User: The target is an EndoU domain-containing protein from Niveispirillum.

Target sequence: MNGKWWRGTALAVMALASFAASPAIHSTQAATGCDDKGFHWSDGSPRLNLRHIFCGEIKNNGDPVGLHSKAMAATSPIIAGIDAKPAGPDGLYGATVRFSNGREKFSSFFPDRCSSAQIEKSIRFAASNKYGDARPWGFLGCSAPKERDEGYCVGDDGKRLVIRYGTNRDGDINTAFPLIGQDCP

Starting minibinder: KLTLEEVIEELYEYFKKKGKKEHYIYFKEKLESGEINDELKQAIEEMFDDDEDYDFVKKLLDKYK

Here is the predicted structure of the unmutated complex.
């Protein structure tokens, strides 16, 4: 570990760090919404099934699954409507989600103020800070640390949310949703 | 159309074979209490770690009602 005894000199080592990424046309070609078939798994480890959470999915047998946020739902070609119940003080609500195939499911929804980026960060925080198991499967975590910046999804009342999540056999997060009426420990 | 007892027996045999006793206990409790509610439906639809388990439970409950 020979690098630590070097001190104090900001040499010209940093002089050539000026190469920037190529022109950012790639930003328009990244998956940006549910109408993009490439929008599915997040980067990183564990991966998060973003399509499941933000777009919904229809299984091969026609059964609808997923959709727990309105943040991207308007871009989803398989969502015909969302019949939401009134939100509580924390901004959480349940909804009947109507799919394009005429089938419906119940979903709990993250507060509408939370962006997809905040929700993803909160799910990753919950999964890295599991506090319990959910029955019959899945895990429980909180949406944010007690002391936090603006990057997390919290309730409209400023309280952290309880997130229930599940993992597949590879350890990737295949679903996550808020629990209505529960408090973080 | 299956009776409650027939559904519970099928749940037992399936989850015993899978080594998933807690799944069996959970679904039995919900069925016996009559708690077929939005929480149970979401749990079935969202939190299976195995698509085979989801398909089994979904199909079985369709036969009950």
């Amino acid at each position: 570990m020979n690098g630590k005894w070097w001190r104090g000199t900001a040499l010209a080592v940093m002089a050539l760090a000026s190469f920037a990424a190529s022109p950012a046309i790639h930003s328009t070609q990244a998956a940006t919404g549910c109408d993009d078939k490439g929008f599915h798994w997040s980067d990183g480890s564990p991966r998060l099934n973003l399509r499941h959470i933000f777009c919904g999915e229809i299984k091969n047998n026609g059964d609808p699954v997923g959709l727990h946020s309105k943040a991207m739902a308007a871009t989803s070609p398989i969502i015909a409507g969302i019949d939401a119940k009134p939100a509580g003080p924390d901004g959480l609500y349940g909804a009947t989600v109507r799919f394009s195939n005429g089938r419906e499911k119940f979903s709990s929804f993250f507060p509408d103020r939370c962006s997809s980026a905040q929700i993803e960060k909160s799910i990753r925080f919950a999964a890295s800070n599991k506090y319990g198991d959910a029955r019959p499967w899945g895990f429980l975590g909180c949406s944010a640390p007690k002391e936090r910046d603006e990057g997390y999804c919290v309730g409209d009342d400023g309280k952290r949310l309880v997130i229930r999540y599940g993992t597949n056999r590879d350890g990737d997060i295949n679903t996550a949703f808020p629990l209505i009426g529960q408090d973080c420990p | 159309k299956l009776t409650l007892e027939e559904v519970i027996e099928e749940l037992y045999e399936y989850f015993k074979k899978k080594g998933k006793k807690e799944h069996y206990i959970y679904f039995k409790e919900k069925l016996e209490s009559g708690e077929i509610n939005d929480e149970l439906k979401q749990a079935i639809e969202e939190m299976f770690d195995d698509d085979e388990d989801y398909d089994f439970v979904k199909k079985l409950l369709d036969k009950y009602k």

Expert: All structures and binding effects here are predicted rather than measured, and may be mistaken.

User: The first step is D38N. The binder's D38 forms a salt bridge with the target's K85 and rests against F106. What happens?

Expert: The result is expected to bind about equally well, so the starting sequence remains the working design. N38 keeps the F106 contact without the salt bridge, suggesting that the charge matters little.

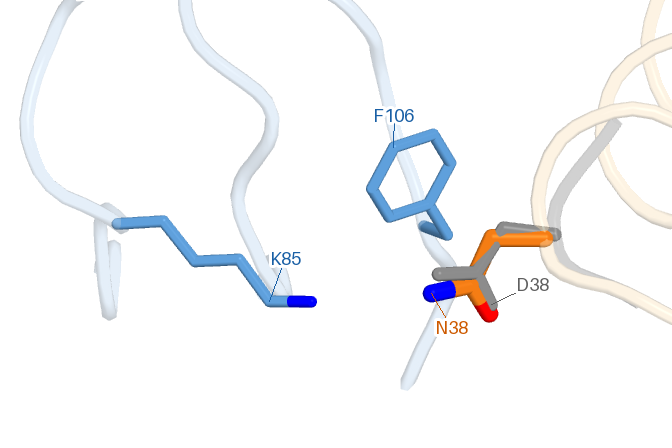
D38N near K85 and F106, with the old side chain gray, the new one orange and target residues blue. Each close-up shows one of several predicted models, with close polar atoms joined by dashes; only those that persist from model to model count as bonds in the text.

User: What about H23L+Y26F+F48P? H23 touches the target's P136, Y26 lies against R135 and P136, and F48 meets W137.

Expert: This is expected to be a stronger binder and becomes the working design. All three positions keep those partners, while the binder's D49 gains a salt bridge to the target's K59 and D50 a hydrogen bond to R169's backbone. Less polar side chains may suit P136, and proline may stiffen the binder's loop, but no swap can be credited alone.

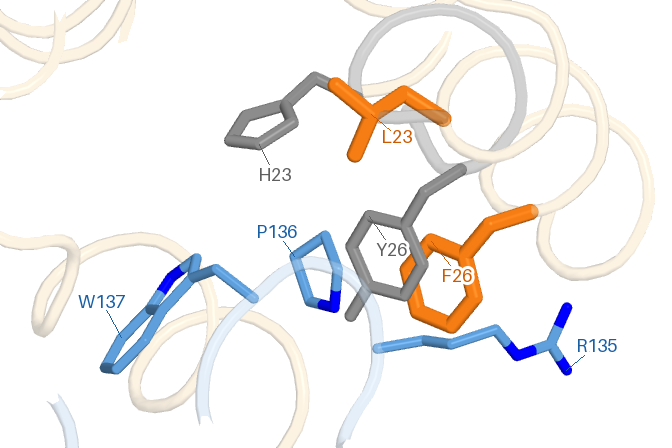
Y26F and H23L beside the target's R135, P136 and W137.

User: Next is E29P+D50W+E52I. E29 pairs with the target's R135, D50 contacts N168 and R169, and E52 has no steady partner.

Expert: A much weaker binder is expected. W50 reaches the target's T167 and I52 grazes P136, but the pose shifts, the R135 salt bridge from position 29 disappears, and L23 and F26 leave P136. Proline may distort helix 2, though the other swaps could contribute.

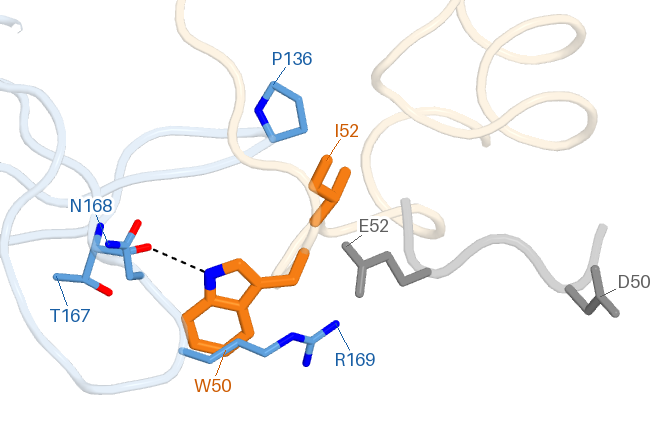
D50W and E52I near the target's P136, T167, N168 and R169.

User: And F26M+E29H+D38M? F26 lies against the target's R135 and P136, E29 pairs with R135, and D38 touches F106.

Expert: This one is expected to bind far more weakly. Both methionines keep those contacts, but H29 has no steady partner. Losing the salt bridge or the aromatic ring could be responsible.

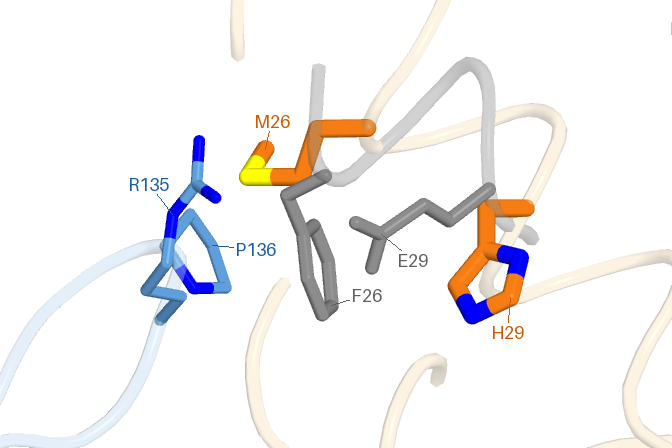
F26M and E29H beside the target's R135 and P136.

User: E45 only brushes the target's K105 and F106. What does E45S do?

Expert: Predicted binding is essentially unchanged, and the working design stays. S45 still grazes K105, so the long acidic side chain probably adds little.

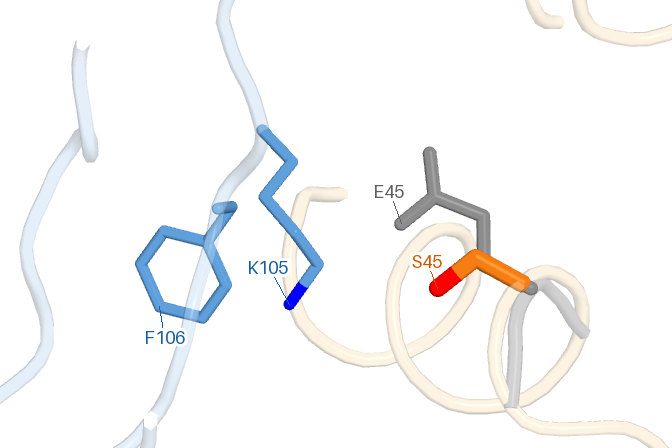
E45S near the target's K105 and F106.

User: How about F26N, replacing the ring against the target's R135 and P136?

Expert: It is expected to be a far weaker binder. N26 hydrogen-bonds to R135 but loses P136. A small polar group apparently cannot replace a broad nonpolar face against proline.

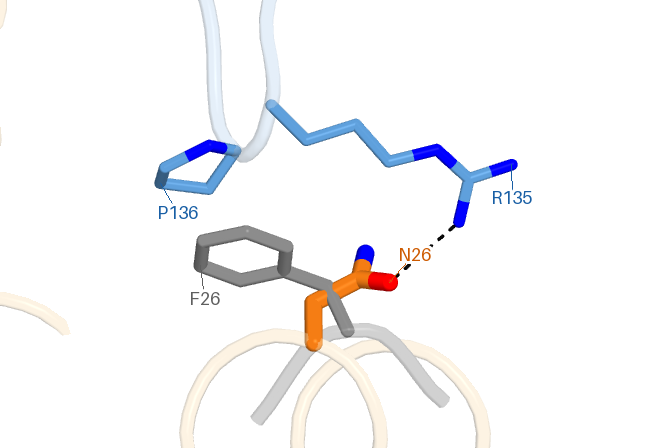
F26N beside the target's R135 and P136.

User: Now I44M+D50E+Y54K. I44 grazes the target's W137, D50 contacts N168 and R169, and Y54 brushes K59.

Expert: Expect a weaker binder. M44 and E50 make no steady contacts, and K54 puts a positive charge near the target's K59. Repulsion and lost loop contacts are both plausible causes.

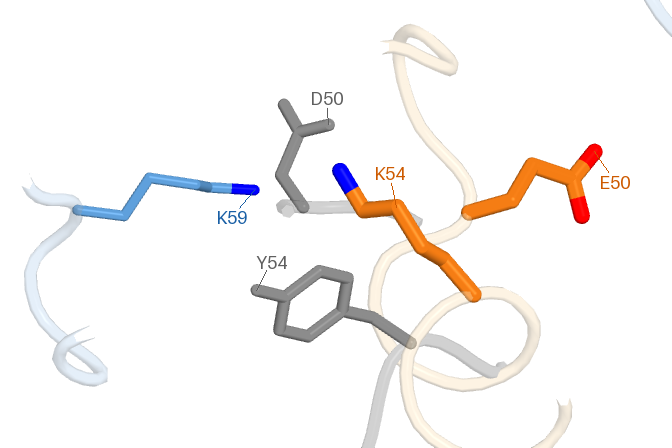
D50E and Y54K with the target's K59.

User: E39 rests against the target's F106. What comes of E39L?

Expert: The prediction is a weaker binder. L39 still touches F106, and the contacts do not explain the drop.

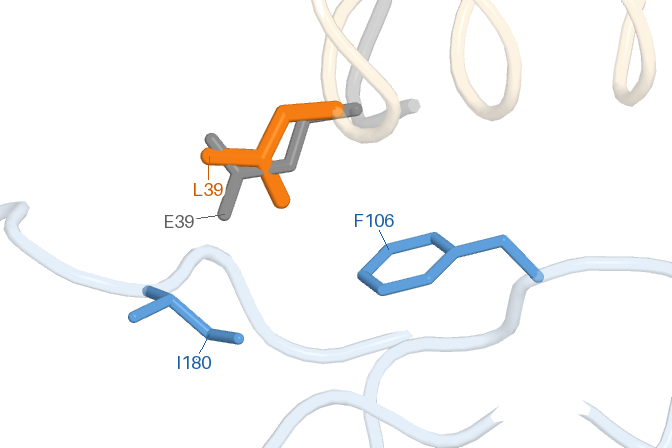
E39L near the target's F106 and I180.

User: What about Q42A? Q42 fits against the target's F106, S107 and F177, and hydrogen-bonds to S108's side chain and backbone.

Expert: A far weaker binder is expected. A42 retains only F106. Glutamine's length and amide probably anchor helix 3 to this strand, and a methyl group offers neither.

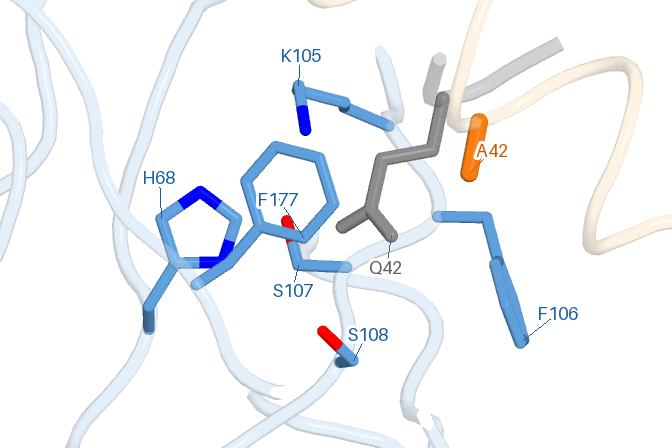
Q42A among the target's H68, K105, F106, S107, S108 and F177.

User: Then F26M+E52R+D62G? F26 covers the target's R135 and P136, E52 has no steady partner, and D62 pairs with R103 while sitting near the like-charged D63.

Expert: This is expected to be much weaker too. M26 keeps its partners, R52 and G62 have no steady ones, and E29 loses its salt bridge to the target's R135. Both designs carrying F26M fare badly, hinting that the ring matters, though neither isolates it.

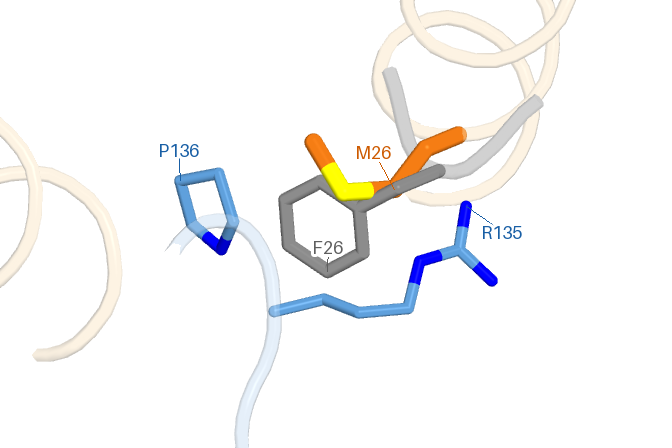
F26M against the target's R135 and P136.

User: Consider E39K+A43I+E46I. E39 touches the target's F106, and A43 grazes P136, W137 and R164. E46 hydrogen-bonds to H52, H68 and T175 and pairs with K105.

Expert: The combination is expected to be a far weaker binder. No reliable pose emerges, so its contacts are unknown. Isoleucine cannot make E46's polar bonds, a likely cost, but the other swaps may share the blame.

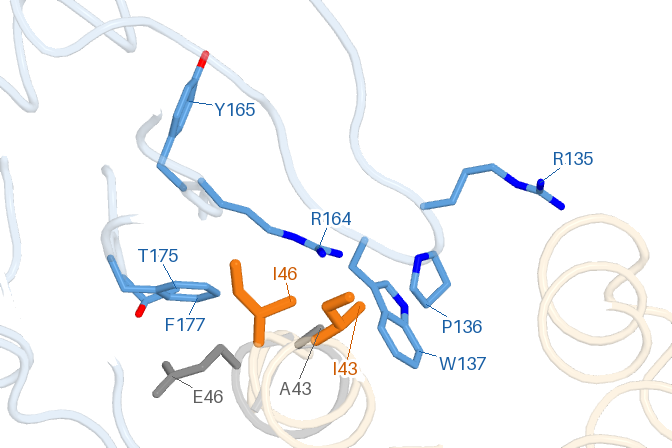
E46I and A43I near the target's R135, P136, W137, R164, Y165, T175 and F177.

User: What about E45D, where E45 lightly touches the target's K105 and F106?

Expert: That is expected to give a stronger binder, and it becomes the working design. D45 merely skims the target's V65 and K105, so the contacts leave the gain unexplained.

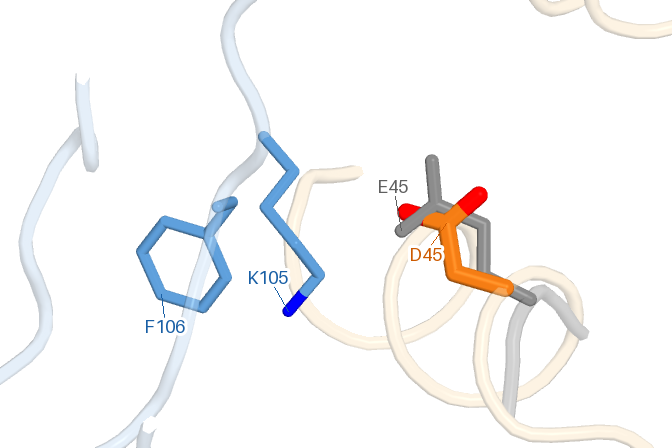
E45D near the target's K105 and F106.

User: And E46H? E46 bonds to the target's H52, H68, T175, K105 and the G66 backbone.

Expert: A weaker binder is expected. H46 lies against the target's R164, Y165, T175 and F177 and hydrogen-bonds to the Y165 and G166 backbone. These contacts apparently do not make up for a carboxylate among histidines and a lysine.

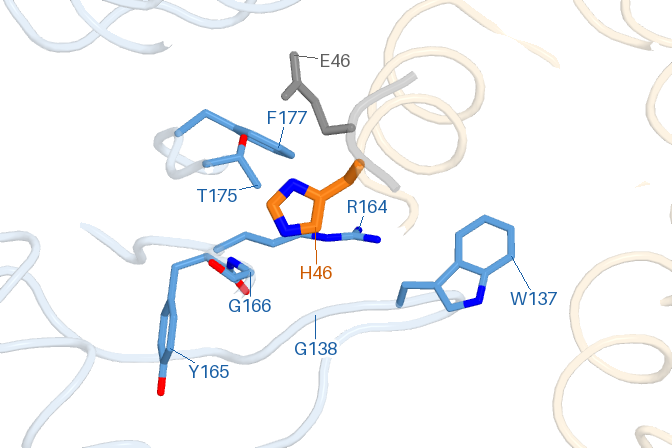
E46H among the target's W137, R164, Y165, G166, T175 and F177.

User: Next, L4K+M47Y+D49E. L4 has no steady partner, M47 rests on the target's W137, and D49 pairs with K59.

Expert: This is expected to be a stronger binder and takes over as the working design. The pose shifts: Y47 lies against W137, while E49 moves to N168 and R169, hydrogen-bonding to the latter's backbone. K4 makes no steady contact. Aromatic packing and glutamate's longer reach may both help, but their effects cannot be separated here.

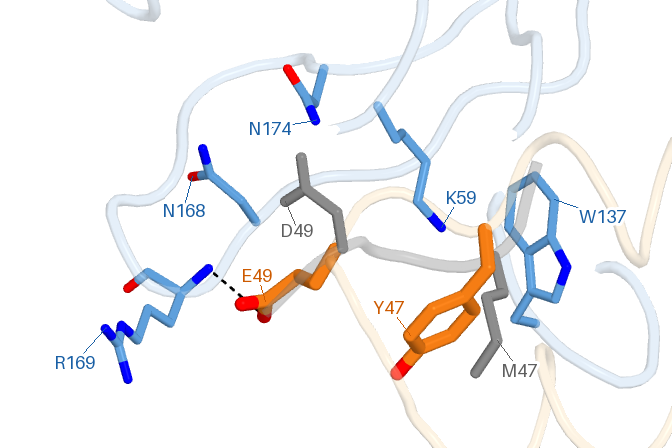
D49E and M47Y near the target's K59, W137, N168, R169 and N174.

User: What does Q42A do in this design? Q42 still contacts the target's F106, S107, S108 and F177.

Expert: Once more, a much weaker binder is expected. A42 keeps only F106, so the glutamine seems important in both poses.

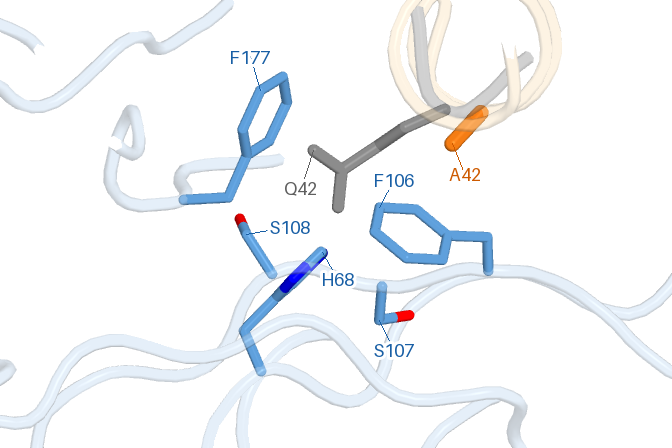
Q42A near the target's H68, F106, S107, S108 and F177.

User: And E49A? E49 lies along the target's N168 and R169 and bonds to R169's backbone.

Expert: It is expected to be a weaker binder. A49 hardly reaches R169, suggesting that the longer side chain helps hold this target loop.

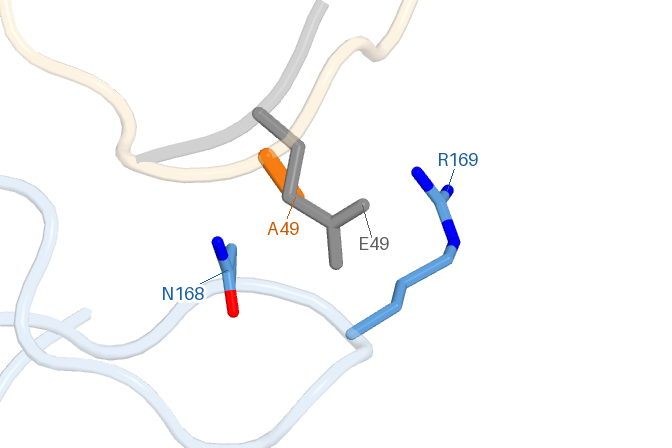
E49A beside the target's N168 and R169.

User: Which design is best overall, and what does this target want?

Expert: The best carries L4K+H23L+Y26F+E45D+M47Y+F48P+D49E. It is expected to be a far stronger binder than the start, with a confidently predicted interface.

Its sequence: KLTKEEVIEELYEYFKKKGKKELYIFFKEKLESGEINDELKQAIDEYPEDDEDYDFVKKLLDKYK

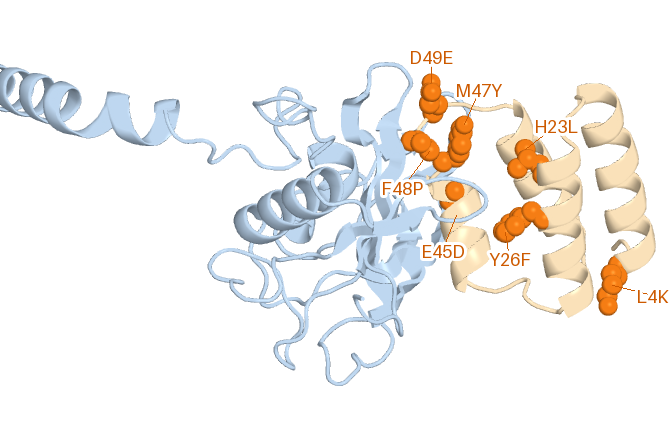
The final complex, with the target pale blue, the binder pale orange and changed side chains as orange spheres.

The predictions favor a core of glutamine at binder position 42, bonding to the target's S108, and glutamate at 46, among H52, H68, K105 and T175. They favor phenylalanine at 26 against R135 and P136, and a side chain with glutamate's reach at 49, beside N168 and R169. An acid at 29 facing R135, and tyrosine at 47 and proline at 48 against W137, also fit, though none is tested alone. Aspartate is preferred at 45, while the charge at 38 seems dispensable.

They disfavor alanine at 42 or 49, asparagine at 26, histidine at 46 and leucine at 39. Less certainly, they argue against methionine at 26, proline within helix 2 and positive charge near the target's K59.